# Fitting a nanobody to a PilZ domain

How does a binder grip a surface made largely of loops, where greasy side chains lie among exposed backbone groups and acidic residues? Burying nonpolar atoms is favorable, but polar groups that lose their water need new partners. This is the problem posed by our target, a PilZ domain-containing protein from Idiomarinaceae. All structures and binding outcomes here are computed predictions, not laboratory measurements.

Target sequence: MLESNDNRNFMRMSINADAKVTFHKSGETQSFNAVCLDLSAEGLSLKVPVELEKGQQLTAEVVSAGGVPSLKATAEVVHSQRLEDNSGDYILGCRIISMD

Starting nanobody: EVQLVESGGGLVEAGGSLRLSCVASGLTDDIIAMAWFRQVPGQEREFVSHIMWRSGSTYYADSVKGRFTISRDNAKNAMYLQMNELKPDDTAVYYCAAISPRRGEYTPGNLYGFWGQGTQVTVSS

Backbone model:
Amino acid sequence: MLESNDNRNFMRMSINADAKVTFHKSGETQSFNAVCLDLSAEGLSLKVPVELEKGQQLTAEVVSAGGVPSLKATAEVVHSQRLEDNSGDYILGCRIISMD
Amino acid sequence: EVQLVESGGGLVEAGGSLRLSCVASGLTDDIIAMAWFRQVPGQEREFVSHIMWRSGSTYYADSVKGRFTISRDNAKNAMYLQMNELKPDDTAVYYCAAISPRRGEYTPGNLYGFWGQGTQVTVSS
């Protein structure tokens, strides 16, 4: 949904990396484990066990190992879709606000 | 076609300085981060430093903090590593690496999919 596989841009890559998602809702910080499905300079897709609404800001820490620092993205949910596979998981499409 | 080409390696006496360069081609629009790794034969590659391409944020391994400085020139698609106060323990092959959504090979837990061929740094005592 977020990507067009048009002929001139490979803006996203499939990476399937573990991620930790953190967000603020109702005055509380909440977090959960997720999978970063793909990543580009401007966006990422996350497989998550929790529905988040369009407009929700979050931080996704895409995990690395071996002393390599994780990538941290601050992002905003631009769509959410429930998977049809009985997992109860959702796919979040996110626009990246900043990355550290 | 993607290429990372390192240069600037060489032999230097302990306490000396050396500047490494890496020029990236084929990644001009899509670089997320670039990094330096180093490897001593028979050991695993060791992370040295990275720079986030858009923000310029940097991170250093503890072993090089205060002695090494990473920088970039976005117009030239180039990354640099200024190495000061070099020690014999800094002797290694130094590799340039990049994170980019273009084609790359990823190992679980490591997002750097593009690698240069390496440049030798030798620090004599």
């Amino acid at each position: 949904m977020l990507e067009s596989n048009d002929n001139r841009n490979f803006m996203r890559m499939s990476i399937n990396a573990d991620a930790k998602v953190t967000f603020h809702k109702s005055g509380e910080t909440q977090s959960f484990n997720a999978v970063c499905l793909d990543l580009s300079a401007e966006g990422l897709s996350l497989k998550v066990p929790v529905e988040l609404e369009k407009g929700q800001q979050l931080t996704a820490e895409v995990v690395s190992a071996g002393g390599v620092p994780s990538l941290k993205a601050t992002a905003e949910v631009v769509h959410s879709q429930r998977l049809e596979d009985n997992s109860g998981d959702y796919i979040l499409g996110c626009r990246i606000i900043s990355m550290d | 076609e993607v290429q990372l080409v390192e240069s600037g390696g060489g032999l230097v006496e302990a306490g000396g300085s050396l500047r490494l360069s890496c020029v990236a081609s084929g990644l001009t629009d899509d670089i997320i981060a670039m990094a330096w790794f180093r490897q001593v034969p028979g050991q695993e590659r060791e992370f040295v430093s990275h720079i986030m391409w858009r923000s310029g944020s940097t991170y250093y391994a503890d072993s090089v903090k205060g002695r090494f400085t990473i920088s970039r020139d976005n117009a030239k698609n180039a990354m640099y590593l200024q190495m000061n106060e070099l020690k014999p323990d800094d002797t290694a092959v130094y590799y340039c690496a990049a994170i980019s959504p273009r084609r790359g090979e990823y190992t679980p837990g490591n997002l750097y999919g593009f690698w240069g061929q390496g440049t030798q740094v030798t620090v004599s005592s």

Numbering runs sequentially along each chain rather than by an antibody scheme. Every mutation is in the binder and is made on the best design so far.

## 1. Leu111 to Trp

Q: Leu111, in the binder's CDR3 loop, rests against target Ile15 and Leu71. What happens when it becomes Trp?

A: Predicted affinity is much higher, and the mutation is kept. Trp111 holds on to target Leu71 and trades Ile15 for Val62, Val63 and Ser64. The broad indole probably buries more surface, outweighing the loss of a backbone hydrogen bond between binder Gly109 and target Ala65.

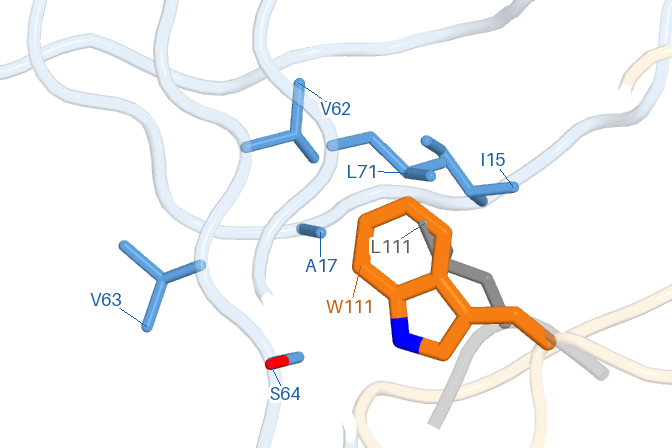
Leu111 to Trp, with the old side chain gray, the new one orange, and target residues including Ile15, Val62, Ser64 and Leu71 blue. Only one of the repeated predictions is pictured each time, with dashes for its possible hydrogen bonds; the text follows the consensus of the predictions, so the two can differ.

## 2. Ser55 to Gly, Trp111 to Leu

Q: Ser55 in CDR2 hydrogen-bonds to the backbone of target Met99, while Trp111 covers target Val62 to Ser64 and Leu71. How do Gly and Leu compare?

A: This candidate is a poorer predicted binder. Gly55 makes no lasting contact, and Leu111 returns to target Ile15 and Leu71. Both the missing hydroxyl and the missing ring may contribute.

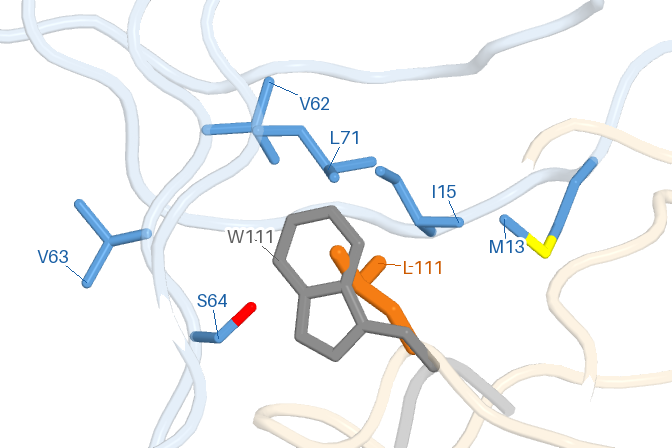
Trp111 to Leu beside target Ile15, Val62 and Leu71.

## 3. Ser100 to Glu, Tyr106 to Phe

Q: In CDR3, Ser100 grazes target Met13, and Tyr106 lies on target Met13 and Ile15, with a backbone hydrogen bond to Ser14. What do Glu and Phe bring?

A: They give a better predicted binder, and both carry forward. Phe106 keeps the packing without the hydrogen bond, while Glu100 has no settled target partner. Binder Asp29 and Asp30 now reach target Phe10 and Met11, so the benefit may be indirect; neither mutation can be credited alone.

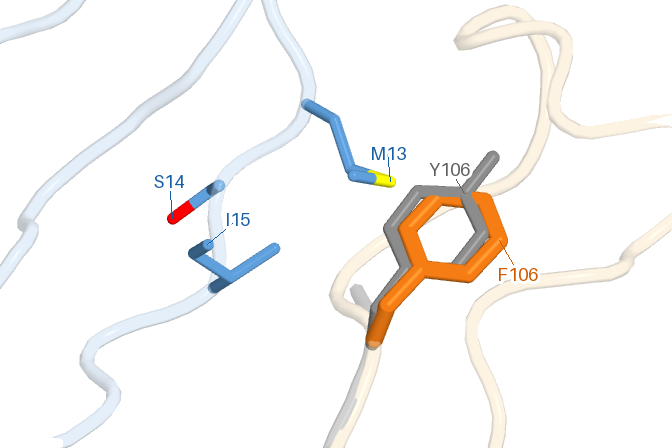
Tyr106 to Phe beside target Met13, Ser14 and Ile15.

## 4. Gly109 to Arg

Q: The backbone of Gly109 in CDR3 hydrogen-bonds to target Ser64. What if Arg takes its place?

A: Predicted affinity is much lower. Arg109 only brushes target Ala65, Gly66 and Val68, and the hydrogen bond is gone. Glycine may permit a close approach or backbone shape that Arg cannot match.

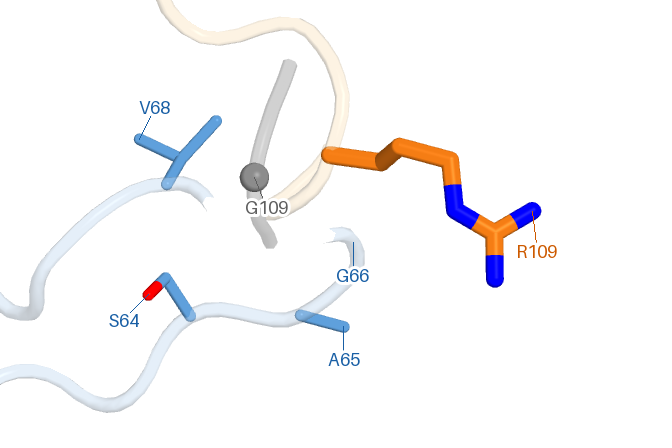
Gly109 to Arg near target Ser64, Ala65, Gly66 and Val68.

## 5. Tyr59 to Phe, Ile99 to Gln

Q: Tyr59 in CDR2 touches target Pro69, and Ile99 in CDR3 touches target Met13. How do Phe and Gln fare?

A: The result is a far poorer predicted binder, with no reliable placement on the target. A polar amide beside methionine is a plausible cause, though Tyr59's lost hydroxyl could also matter.

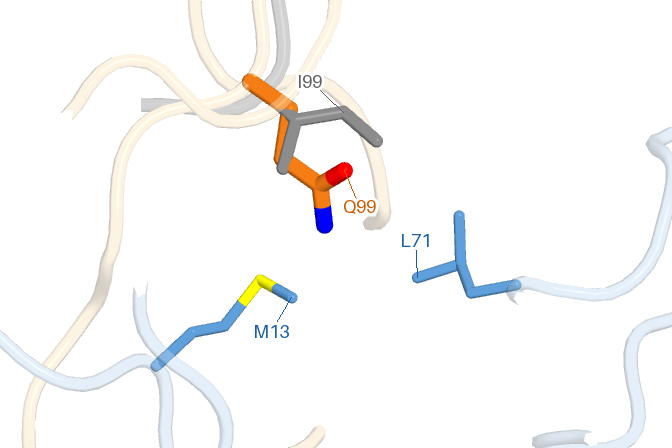
Ile99 to Gln, overlaid on the earlier design's pose, near target Met13 and Leu71.

## 6. Pro101 to Ala, Gly109 to Leu

Q: Pro101 in CDR3 sits against target Met11 and Met13, and Gly109 bonds to target Ser64. What follows from Ala and Leu here?

A: Much lower predicted affinity follows, and the bound arrangement is uncertain. Proline restricts a backbone and glycine frees it, so either replacement might reshape CDR3.

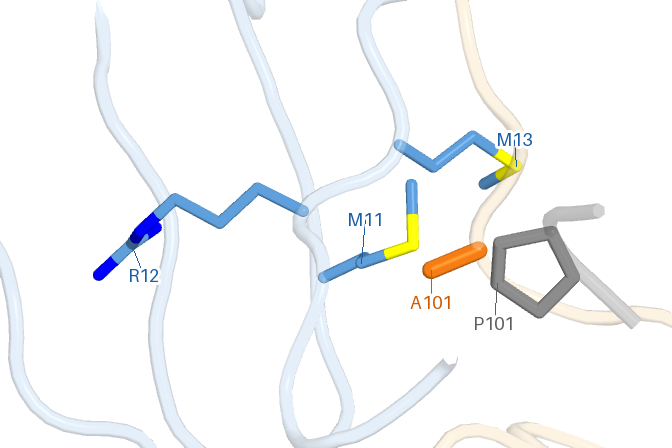
Pro101 to Ala beside target Met11, Arg12 and Met13.

## 7. Arg54 to Lys, Pro101 to Val

Q: Arg54 in CDR2 leans on target Ala41, and Pro101 on target Met11 and Met13. What is the effect of Lys and Val?

A: This is a much poorer predicted binder, without a dependable model of the complex. Preserving charge at one position and nonpolar character at the other is apparently not enough; shape may matter too.

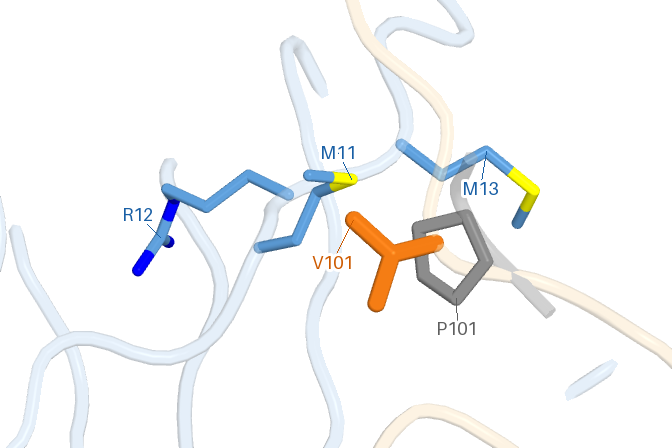
Pro101 to Val, superimposed on the earlier pose, with target Met11, Arg12 and Met13.

## 8. Phe106 to Tyr, Pro108 to Ala

Q: Phe106 contacts target Met13 and Ile15, while nearby Pro108 meets target Ser64. What happens with Tyr and Ala?

A: Predicted affinity is higher, making this the best design so far. Tyr106 keeps the packing and regains the backbone bond to target Ser14, and Ala108 still meets Ser64. Removing proline may let the loop settle, but the two effects are not separated.

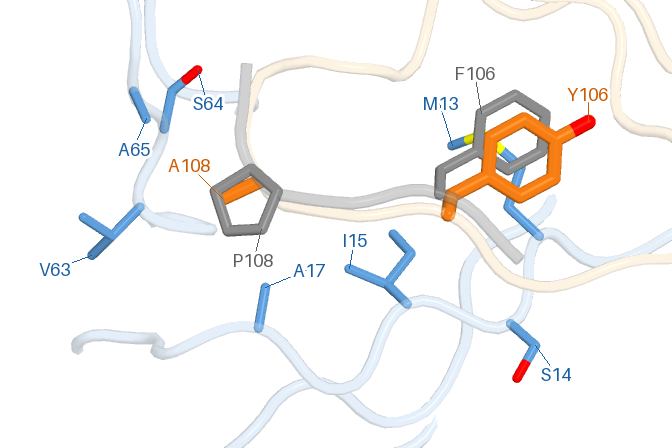
Phe106 to Tyr and Pro108 to Ala, with target Met13, Ser14, Ile15 and Ser64.

## 9. Ala108 to Pro, Trp111 to Leu

Q: Ala108 touches target Ser64, and Trp111 spans target Met13, Val62, Ser64 and Leu71. What if both revert to their starting residues?

A: The reversions make a far poorer predicted binder. Pro108 loses steady contact, and Leu111 reaches target Met13, Ile15 and Leu71 instead of Val62 and Ser64. Uncovering that stretch likely contributes.

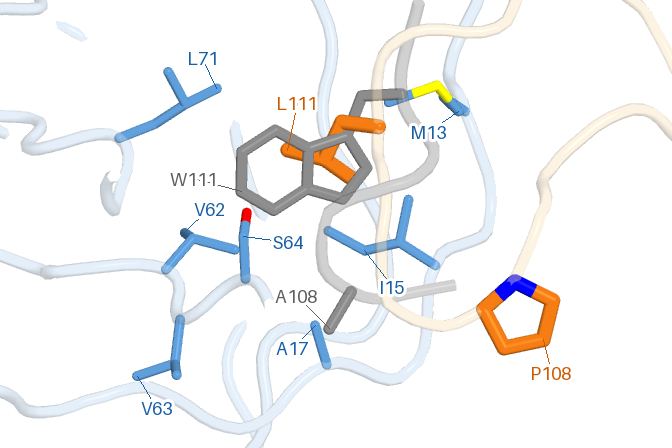
Ala108 to Pro and Trp111 to Leu, with target Ile15, Val62, Ser64 and Leu71.

## 10. Tyr106 to Gln

Q: Tyr106 lies across target Met13 and Ile15 and pairs with the Ser14 backbone. How does Gln do in that spot?

A: Predicted affinity is far lower. Gln106 touches only target Ser14, without the backbone bond. Since Phe also lacks that bond yet is tolerated, losing the aromatic ring is the likelier cause.

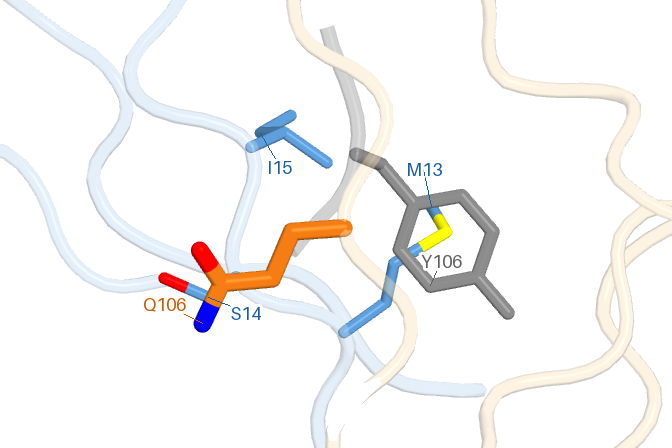
Tyr106 to Gln beside target Met13, Ser14 and Ile15.

## 11. Pro101 to Phe, Trp111 to Leu

Q: Pro101 meets target Met11 and Met13, and Trp111 meets target Met13, Val62, Ser64 and Leu71. What comes of enlarging the first to Phe and shrinking the second to Leu?

A: The candidate is a much poorer predicted binder and cannot be placed with confidence. Leu111 is already disfavored on its own, so Phe101's share is unclear.

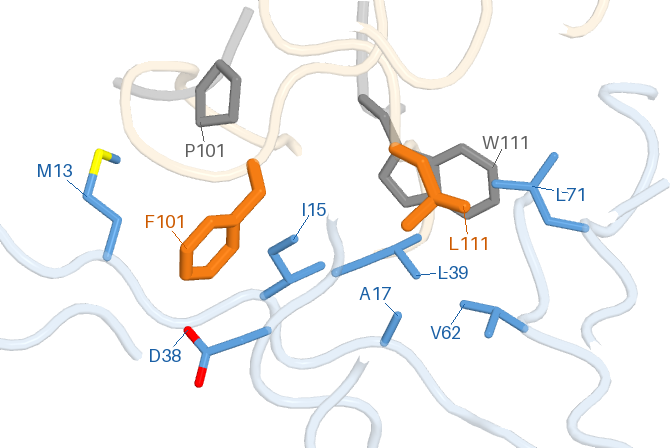
Pro101 to Phe and Trp111 to Leu among target Met13, Leu39, Val62 and Leu71.

## 12. Asp30 to Ala

Q: Asp30 in CDR1 rests on target Met11 and hydrogen-bonds to its backbone. What does trimming it to Ala do?

A: Predicted affinity is about the same, and Asp30 stays. Ala30 only skims target Met11 and Ala41, while binder Ile32 gains contact with Ala41. Perhaps the hydrogen bond barely repays the cost of taking water away from Asp.

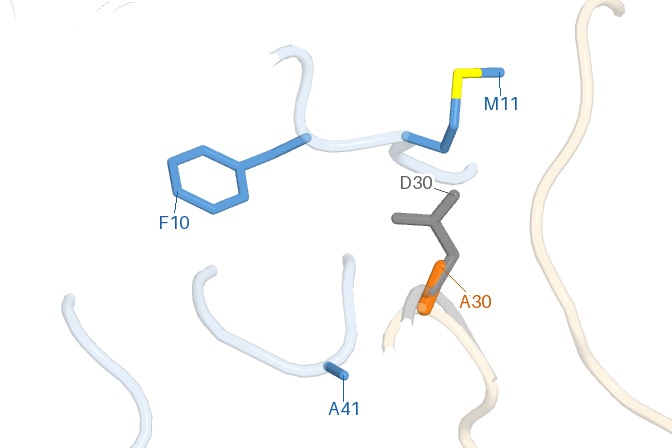
Asp30 to Ala near target Phe10, Met11 and Ala41.

## 13. Ala108 to Thr

Q: Ala108 sits against target Ser64. How does Thr, branched and carrying a hydroxyl, compare?

A: It yields a poorer predicted binder. Thr108 still touches Ser64, but binder Trp111 exchanges target Met13 for Ile15, Ala17 and Val63, and CDR1 loses contact with target Phe10 and Met99. The branch may nudge the whole interface.

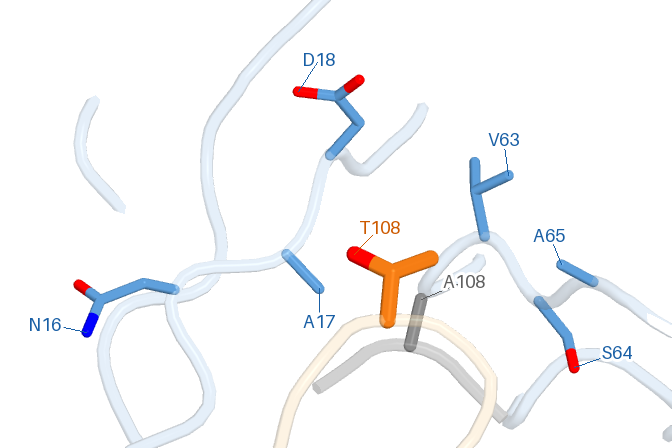
Ala108 to Thr near target Ala17, Val63 and Ser64.

## 14. Arg54 to Trp, Ser55 to Asp

Q: Arg54 now lies against target Phe10 and forms a salt bridge with Glu42, and Ser55 bonds to the target's Met99 backbone. What do Trp and Asp do here?

A: Predicted affinity is much lower, with no trustworthy bound structure. Removing a positive charge and adding a negative one probably suits the neighborhood of target Glu42 badly.

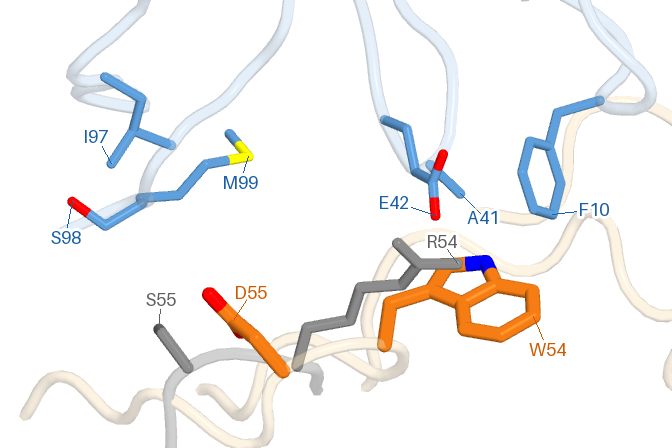
Arg54 to Trp and Ser55 to Asp, with target Phe10, Glu42 and Met99.

## 15. Ile32 to Ala, Pro101 to Val

Q: Ile32 in CDR1 nestles against target Leu39, Ser40 and Met99, and Pro101 against target Met11 and Met13. How do Ala and Val fare?

A: They make a far poorer predicted binder whose position is unresolved. Ala may leave a gap, but Val101 also appears in candidate 7 and could be responsible.

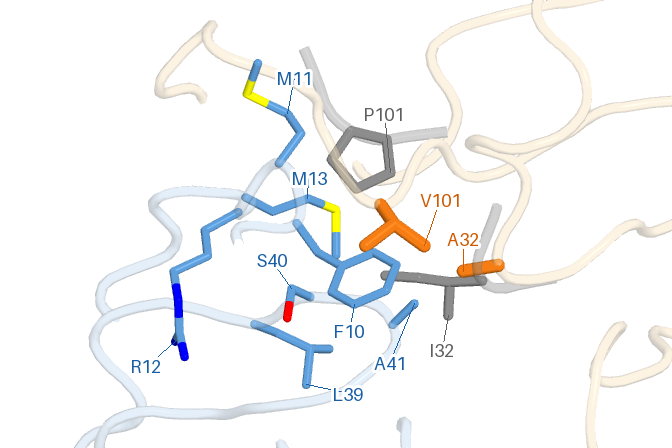
Ile32 to Ala and Pro101 to Val, laid over the earlier pose, with target Met11, Met13, Leu39 and Ser40.

## 16. Met52 to His, Arg103 to Val

Q: Met52 in CDR2 contacts target Met99 and Asp100, and Arg103 in CDR3 contacts target Met11. What changes with His and Val?

A: Predicted affinity is lower. His52 retains only Met99, and Val103 hardly reaches Met11. CDR2's hydrogen bonds rearrange, with binder Ser57 leaving target Asp100 for the Met99 backbone. Long, flexible side chains may follow this surface more closely.

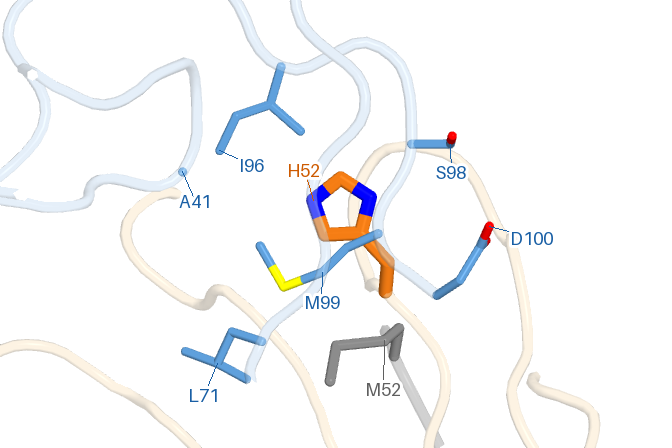
Met52 to His near target Leu71, Met99 and Asp100.

## 17. Arg54 to Ser, Pro101 to Phe

Q: Arg54 engages target Phe10 and Glu42, and Pro101 engages target Met11 and Met13. What if they become Ser and Phe?

A: A much poorer predicted binder results, with no clear docking geometry. Ser cannot form the salt bridge and Phe may crowd the methionines; either could explain it.

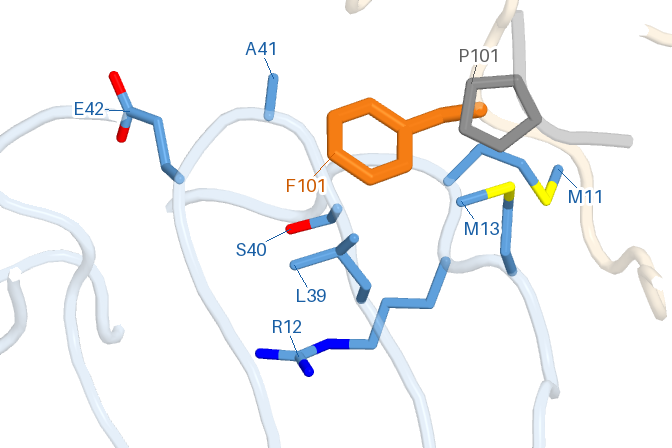
Pro101 to Phe, placed on the earlier pose, near target Met11, Met13 and Leu39.

## 18. Asp30 to His, Trp111 to Phe

Q: Asp30 bonds to target Met11, while Trp111 covers target Met13, Val62, Ser64 and Leu71. How do His and Phe compare?

A: Predicted affinity is far lower. His30 just grazes target Ala41 and Glu42, and Phe111 loses Met13 while keeping the rest. Because position 30 tolerates Ala, the smaller ring at 111 is a reasonable suspect, although His may carry its own cost.

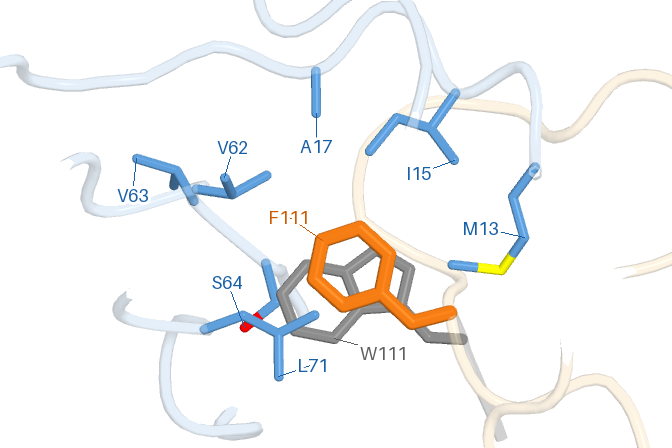
Trp111 to Phe among target Met13, Val62, Ser64 and Leu71.

## 19. Pro101 to Ile

Q: Pro101 lies against target Met11 and Met13. What happens when it alone changes, to Ile?

A: The candidate is a much poorer predicted binder, and no convincing complex emerges. Ile is also nonpolar, so proline's compact ring or backbone constraint is probably what counts.

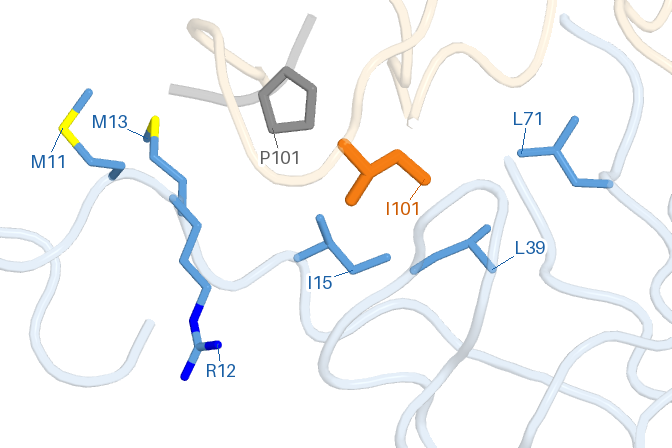
Pro101 to Ile near target Met11, Met13, Leu39 and Leu71.

## What this target wants

Candidate 8 is the best design overall and a far better predicted binder than the start, with a confidently modelled interface. It carries Ser100 to Glu, Pro108 to Ala and Leu111 to Trp.

Final sequence: EVQLVESGGGLVEAGGSLRLSCVASGLTDDIIAMAWFRQVPGQEREFVSHIMWRSGSTYYADSVKGRFTISRDNAKNAMYLQMNELKPDDTAVYYCAAIEPRRGEYTAGNWYGFWGQGTQVTVSS

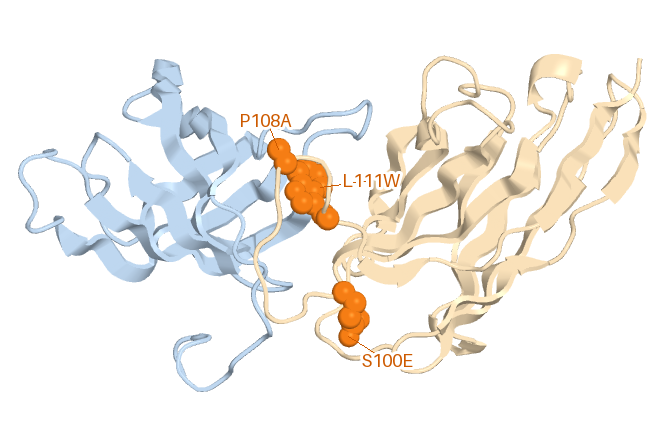
The final complex, with the target pale blue, the binder pale orange and side chains that differ from the start as orange spheres.

The predictions favor a CDR3 that covers the target's nonpolar patch around Met13, Ile15, Val62 and Leu71. Single mutations give the clearest support to a large Trp at binder position 111, an aromatic ring at 106, Pro at 101 and Gly at 109. Ala is preferred to Thr at 108, while Glu100's own contribution remains unresolved.

Paired mutations suggest, less firmly, keeping binder Ile32, Met52 and Ile99 nonpolar, Arg54 opposite target Glu42, and Ser55 beside the target's Met99 backbone. Framework Phe37 and Phe47 contact target Val68 and Pro69 but are untested, and binder position 30 accepts Ala as well as Asp.

For high predicted affinity, avoid shrinking Trp111, removing the ring at 106, putting a bulky side chain at 109, or replacing Pro101, even with another nonpolar residue.